# Side-chain changes in a minibinder against a DUF1492 protein

The target is a DUF1492 domain-containing protein from Lactobacillales.

Target sequence: MLDIKSKLRRIRSLNQEINACIAERQSLYNSFLKSPQLKSDYVHGGKQVSLEDKYLKVIEMGEEINRKVDQLIDLKIEVSHLIDQLEDVRYRNVLRSYYLTEKTWEQVAVDNHWSYQHTMRLHGQALKELQEEIK

Starting binder: DDEDEEDERRLAFFERLGAQPPTPFGLELFTELYEGFFDAALAVGNLSALIALTKVYIDYKFRYKLSQ

Predicted complex (target, then binder):
Amino acid sequence: MLDIKSKLRRIRSLNQEINACIAERQSLYNSFLKSPQLKSDYVHGGKQVSLEDKYLKVIEMGEEINRKVDQLIDLKIEVSHLIDQLEDVRYRNVLRSYYLTEKTWEQVAVDNHWSYQHTMRLHGQALKELQEEIK
Amino acid sequence: DDEDEEDERRLAFFERLGAQPPTPFGLELFTELYEGFFDAALAVGNLSALIALTKVYIDYKFRYKLSQ
Repeated sequence: MLDIKSKLRRIRSLNQEINACIAERQSLYNSFLKSPQLKSDYVHGGKQVSLEDKYLKVIEMGEEINRKVDQLIDLKIEVSHLIDQLEDVRYRNVLRSYYLTEKTWEQVAVDNHWSYQHTMRLHGQALKELQEEIK
Repeated sequence: DDEDEEDERRLAFFERLGAQPPTPFGLELFTELYEGFFDAALAVGNLSALIALTKVYIDYKFRYKLSQ
């Protein structure tokens, strides 16, 4: 049985994974720019293997980011189709704005002219309704 | 400083393009620009720009695939 909360958590965790990969790749790339050993390693051949390993890792991490981006897009499309089955436009709006457009709760409330408390109540109701639709 | 201002201008330009309705030609152009802006931000170590560019790219590509 599908669990909609699990899918919505995966959207958020996948975003966090992508950002972490970007940060890790940037950190590795910066280690090349700050090391004068890049020229020394190239000249001596043996340390060139270490330099090549670093470049290969940066390339590999870029490919990993791309794979995660594709996974995130596919998951958002799946969730978008599920959200579209909801009849209440307020439920569709709160879920799309927070999970697919990734607005803050404050921005969702402002955009719809709702109080924060009302927005959170709609979110809870929308999740319940969405879970019922996928049963 | 001047590098941060350039990244902010690139990001603002990219965001403006990303807000347009997605098309096949637009996706091709947008992908090429993303790759170029990403490499430039990577070279100067601007992590916030890298994350922001990626978010805009994801949203554009998502909307394109959804419209298909």

All structures and binding effects described here are computed, not measured at the bench.

## 1. Phe62→Ile

With Phe62→Ile applied, binding is predicted to fall below that of the starting design, our first reference. Phe62, on the binder's third helix, rests against the target's Lys76, Ile77, Ser80 and Leu100. Isoleucine keeps only Lys76 and picks up the target's Ile73. It is still hydrophobic, but probably lacks the ring's reach.

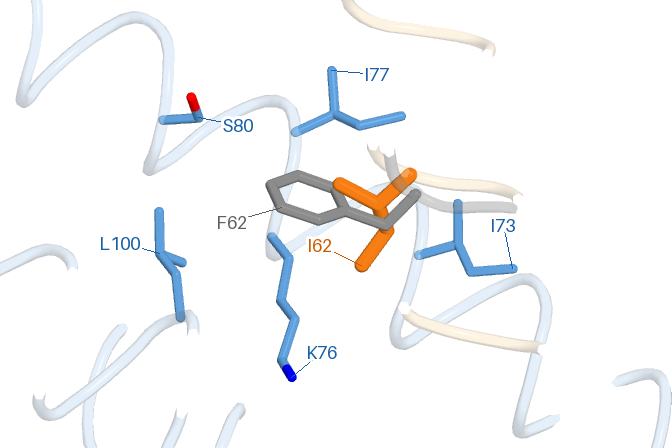
Phe62→Ile, with the old side chain in gray, the new one in orange and target residues Ile73, Lys76, Ile77, Ser80 and Leu100 in blue. Only one of the repeated predictions is pictured each time, with dashes for its possible hydrogen bonds; only those that persist from model to model count as bonds in the text.

## 2. Ile58→Tyr

Ile58→Tyr is expected to weaken the complex greatly. One turn earlier on the same helix, Ile58 nestles against the target's Val69 and Leu72. The mutant cannot be placed reliably on the target, suggesting that this greasy patch does not accommodate a large ring.

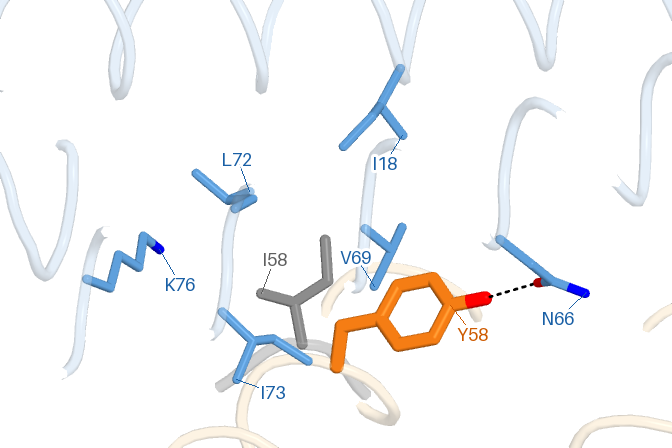
Ile58→Tyr among target residues including Ile18, Val69, Leu72 and Ile73.

## 3. Leu66→Val

There is reason to expect that Leu66→Val makes binding weaker. Near the end of helix 3, leucine leans on the target's Ser80, whereas valine only grazes Ile77, Ser80 and Ser80's neighbor His81. Valine's shorter reach and lower preference for helices may both contribute.

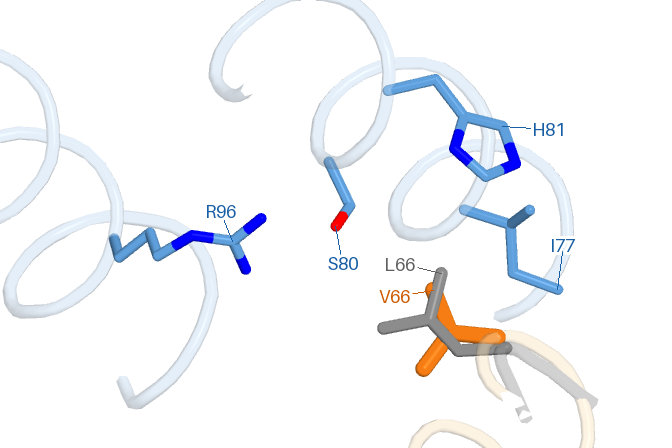
Leu66→Val with target residues Ile77, Ser80, His81 and Arg96.

## 4. Lys61→Tyr

Against the target, the Lys61→Tyr form is predicted to perform far worse than the reference. Lys61, on helix 3, forms a salt bridge with the target's Asp70 and lies against Ile73. Tyrosine cannot supply the positive charge, which may be why the mutant has no dependable binding geometry.

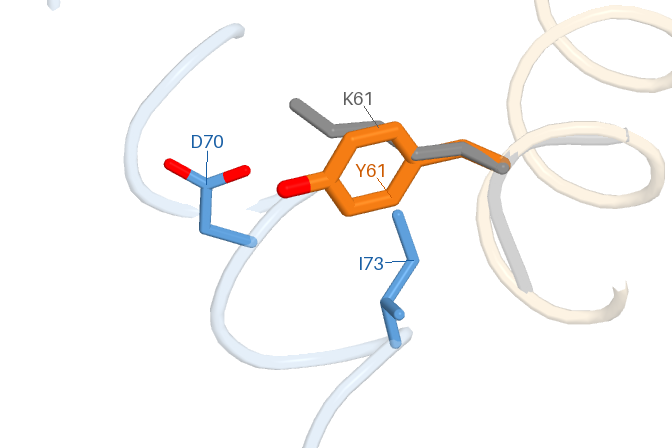
Lys61→Tyr laid onto the reference's pose, with target residues Asp70 and Ile73.

## 5. Ile58→Trp

With Ile58→Trp applied, predicted binding is sharply reduced. Isoleucine's fit against the target's Val69 and Leu72 gives way to an uncertain arrangement. Tryptophan is amply hydrophobic, so size and shape are the likely problem, as with tyrosine.

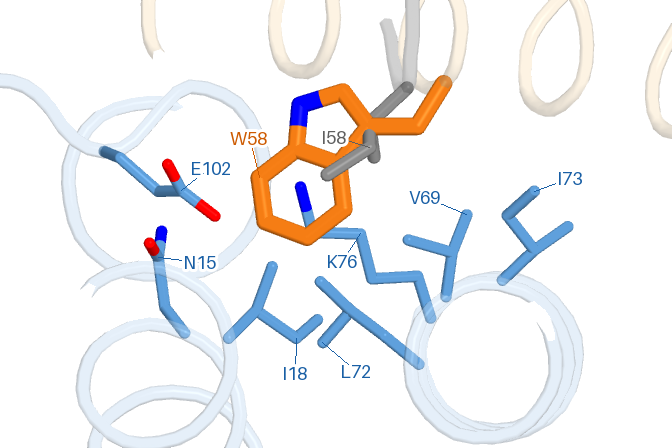
Ile58→Trp among target residues including Ile18, Val69, Leu72 and Lys76.

## 6. Asp7→Val

Note that Asp7→Val is expected to strengthen the complex greatly. Neither side chain at this helix 1 position stays in touch with the target, so contacts do not explain the gain. Removing one charge from a very acidic stretch might ease repulsion within the binder. This mutant becomes the reference.

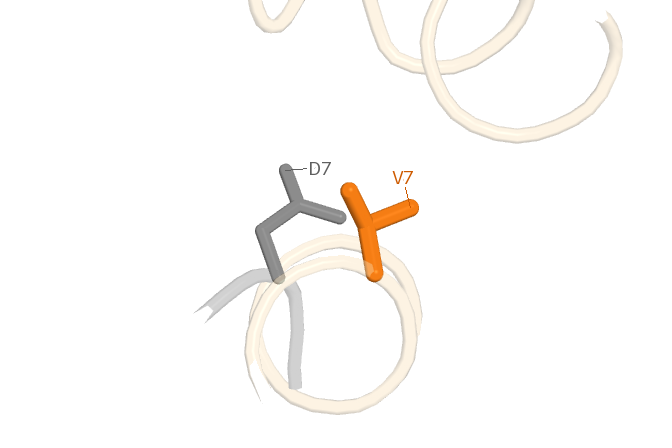
Asp7→Val, with no target residue close enough to draw.

## 7. Thr54→Leu

There is reason to expect that Thr54→Leu makes binding much weaker. Thr54, on helix 3, sits against the target's Ile22. Leucine also reaches the target's Ile18 and Val69, but binder Leu50 loses its contact with target Gln26. The larger side chain may wedge the neighboring surfaces apart.

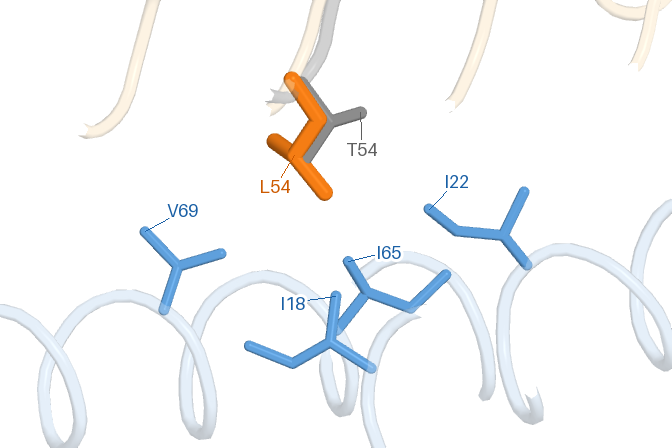
Thr54→Leu with target residues Ile18, Ile22, Ile65 and Val69.

## 8. Lys55→Gln

The Lys55→Gln form is modelled to bind less well than the reference. Lys55, on helix 3, only brushes the target's Glu102, while glutamine hydrogen-bonds to the target's Asn15 and Asn19. Perhaps these bonds do not repay the loss of a loose charge attraction.

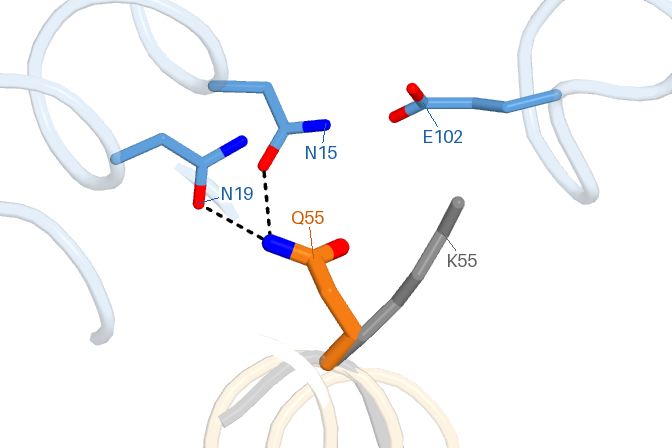
Lys55→Gln with target residues Asn15, Asn19 and Glu102.

## 9. Leu66→Phe

With Leu66→Phe applied, computed binding drops steeply. In the current reference, Leu66 lightly touches the target's Ile77, Ser80, His81 and Arg96. Phenylalanine presses more closely on the first three, so lost contact is an unlikely cause. The rigid ring may crowd the end of the helix.

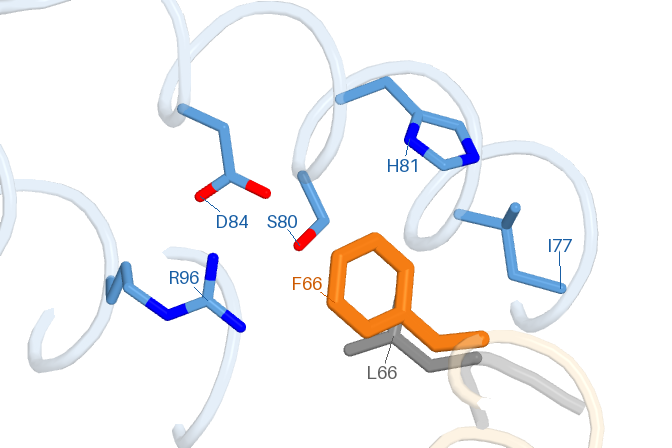
Leu66→Phe with target residues Ile77, Ser80, His81, Asp84 and Arg96.

## 10. Val44→Tyr

Val44→Tyr is expected to weaken the complex. At this helix 2 position, both side chains merely skim the target's Lys34. The ring adds no contact, and the interface offers no clear reason for the decline.

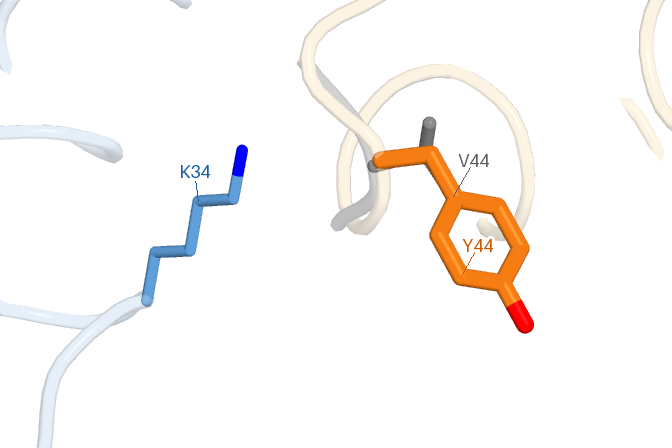
Val44→Tyr beside target residue Lys34.

## 11. Ile51→Thr

There is reason to expect weaker binding from Ile51→Thr. Ile51, on helix 3, fits against the target's Asn19, while the smaller, more polar threonine makes only glancing contact with Asn19 and Ile22. Although asparagine is polar, covering it with nonpolar bulk seems to help.

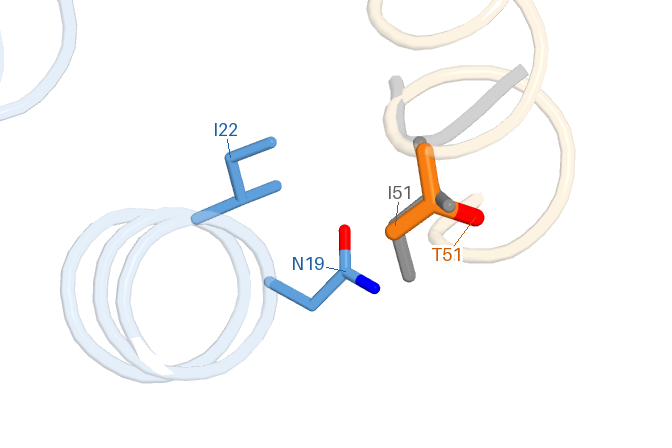
Ile51→Thr with target residues Asn19 and Ile22.

## 12. Lys61→Tyr alongside Val7

The Lys61→Tyr form, now carrying Val7, is predicted to perform far worse than the reference. Lysine still pairs with the target's Asp70 and covers Ile73, and tyrosine again leaves the binder's placement uncertain. Val7 apparently cannot compensate for losing those interactions.

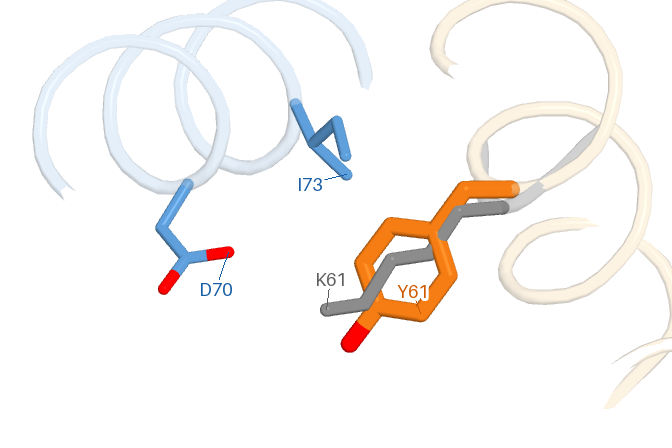
Lys61→Tyr with target residues Asp70 and Ile73.

## 13. Phe30→Met

With Phe30→Met applied, predicted binding is enhanced. Position 30, on helix 2, makes no lasting target contact before or after, so the cause is unclear. Flexible methionine might let the binder's own helices settle together better. The new reference carries Val7 and Met30.

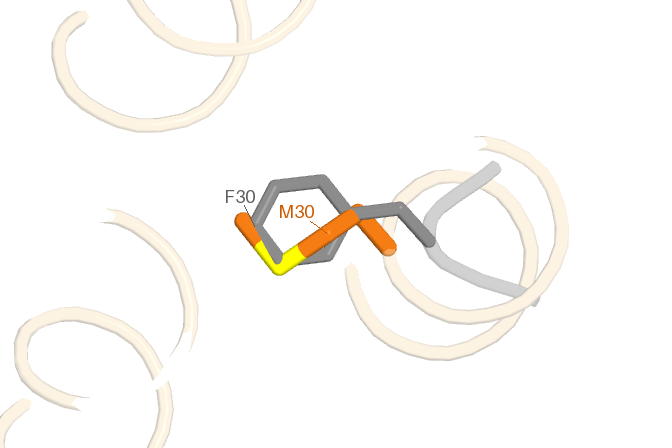
Phe30→Met, with no target residue near enough to show.

## 14. Ala43→Leu

Ala43→Leu is expected to leave the complex about as strong as before. On helix 2, alanine scarcely reaches the target's Tyr29. Leucine rests against that ring, and a backbone hydrogen bond forms with the target's Lys34. These extra contacts seem to add little, and the reference keeps alanine.

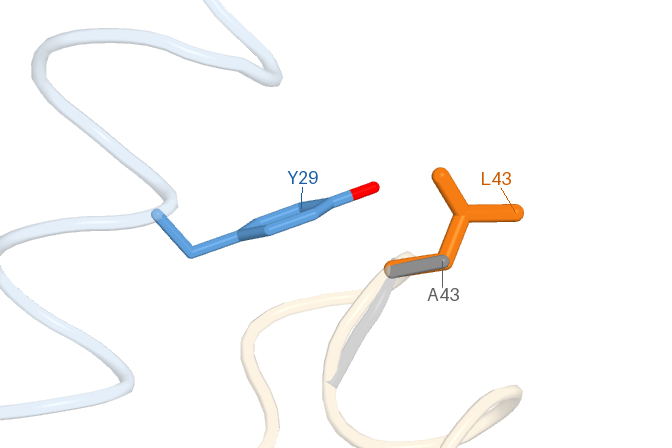
Ala43→Leu beside target residue Tyr29.

## 15. Leu50→His

There is reason to expect that Leu50→His makes binding neither much stronger nor much weaker. Leu50, early in helix 3, contacts the target's Ile22 and Gln26, and histidine keeps only Ile22. Meanwhile, binder Phe38 trades target Ile22 for Gly62 and Ile65, and binder Ile51 gains contact with Ile22. The gains and losses may cancel, and the change is not kept.

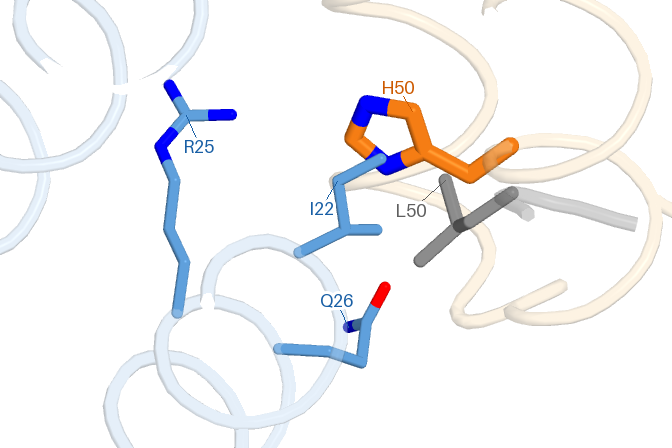
Leu50→His with target residues Ile22, Arg25 and Gln26.

## 16. Phe38→Asp

Against the target, the Phe38→Asp form is predicted to perform on a par with the reference. This helix 2 position exchanges hydrophobic contact with target Ile22 for a salt bridge to target Arg25. Binder Ile51 shifts from the target's Asn19 to Ile22, and binder Phe62 regains target Ser80. One kind of interaction appears to stand in for another, and the reference stays as it is.

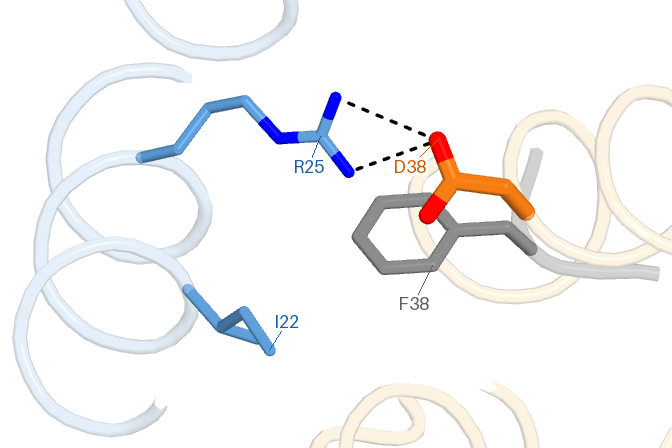
Phe38→Asp with target residues Ile22 and Arg25.

## 17. Asn46→Ile

With Asn46→Ile applied, modelled binding is greatly reduced. Asn46, in the loop between helices 2 and 3, has only faint contact with the target's Gln26, yet the mutant has no trustworthy bound position. Asparagine can adopt turn geometries that branched isoleucine resists, so the change may distort the loop.

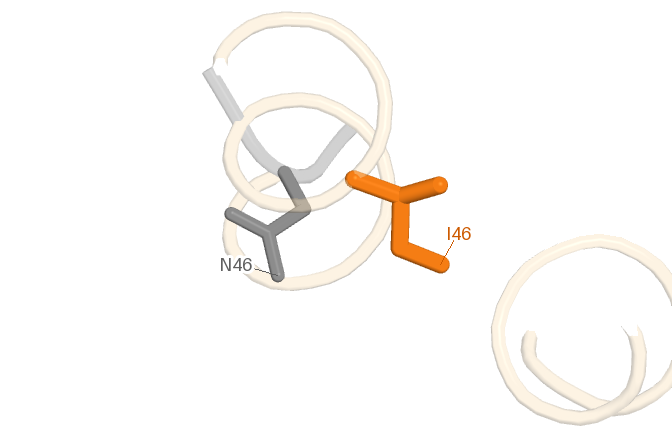
Asn46→Ile laid onto the reference's pose, with no target residue close enough to draw.

## 18. Phe62→Gln

Note that Phe62→Gln is expected to weaken the complex severely. The reference's ring spans the target's Lys76, Ile77 and Leu100, whereas glutamine yields no reliable arrangement. Together with the isoleucine mutant, this suggests that the site needs both breadth and a nonpolar surface.

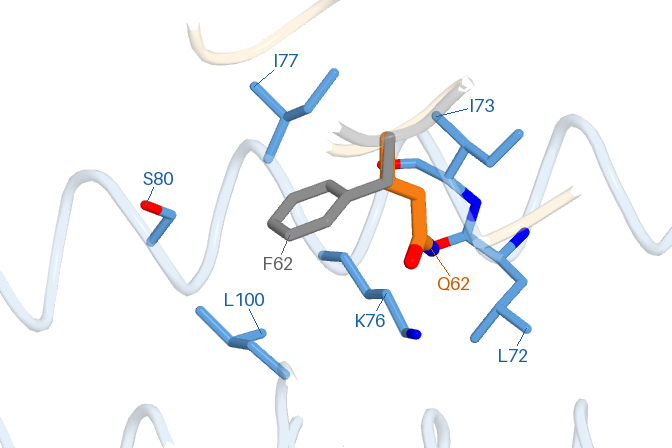
Phe62→Gln laid onto the reference's pose, with target residues including Lys76, Ile77, Ser80 and Leu100.

## 19. Leu50→Gln

There is reason to expect that Leu50→Gln makes binding stronger. Glutamine preserves leucine's contact with the target's Ile22 and replaces simple packing against Gln26 with a hydrogen bond, which histidine did not form. Elsewhere, binder Lys65 gains a salt bridge to target Asp74, while binder Ile51 and Phe62 pick up target Ile22 and Ser80, respectively. The hydrogen bond and these adjustments probably share the credit, and the change is kept.

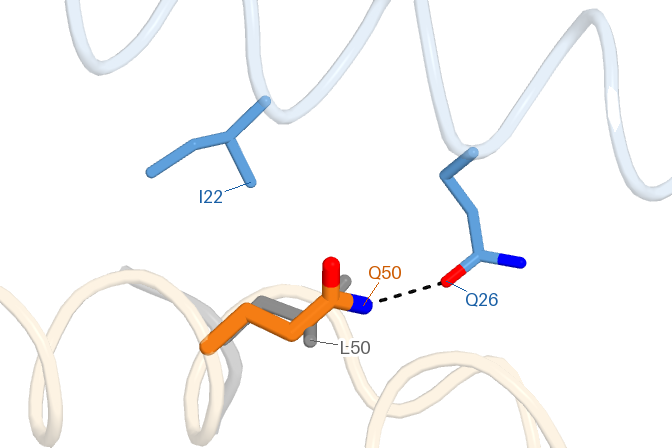
Leu50→Gln with target residues Ile22 and Gln26.

## What this target wants from a binder

The best design of the series combines Asp7→Val, Phe30→Met and Leu50→Gln. It is predicted to bind far better than the start, with a confidently modelled interface.

Final binder: DDEDEEVERRLAFFERLGAQPPTPFGLELMTELYEGFFDAALAVGNLSAQIALTKVYIDYKFRYKLSQ

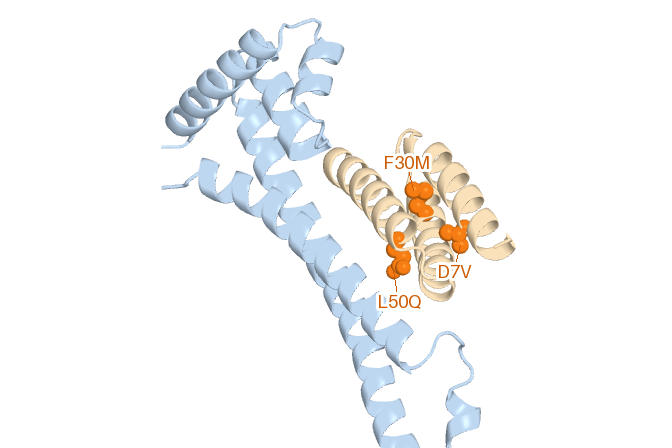
The final complex, with the target in pale blue, the binder in pale orange and side chains that differ from the start as orange spheres.

The predictions favor an interface carried mainly by the binder's third helix. It needs compact, hydrophobic Ile58 against the target's Val69 and Leu72, and the broad ring of Phe62 across the target's Lys76, Ile77, Ser80 and Leu100. Beside them, positively charged Lys61 and Lys65 pair with the target's Asp70 and Asp74, though only Lys61 was varied.

Around the target's Asn19, Ile22 and Gln26, the favored binder residues are nonpolar Ile51, small Thr54 and hydrogen-bonding Gln50, supported by Leu42 and Leu47. Binder positions 38 and 43 tolerate the alternatives tried. Away from the interface, Val7 and Met30 are preferred for reasons the contacts do not reveal.

The predictions argue against aromatic rings at binder positions 44, 58, 61 and 66, extra bulk at 54, and smaller side chains at 51, 62 and 66. They also favor keeping Lys55 and the loop's Asn46. Added contact alone is a poor guide here, since several mutants touch more of the target without any predicted benefit.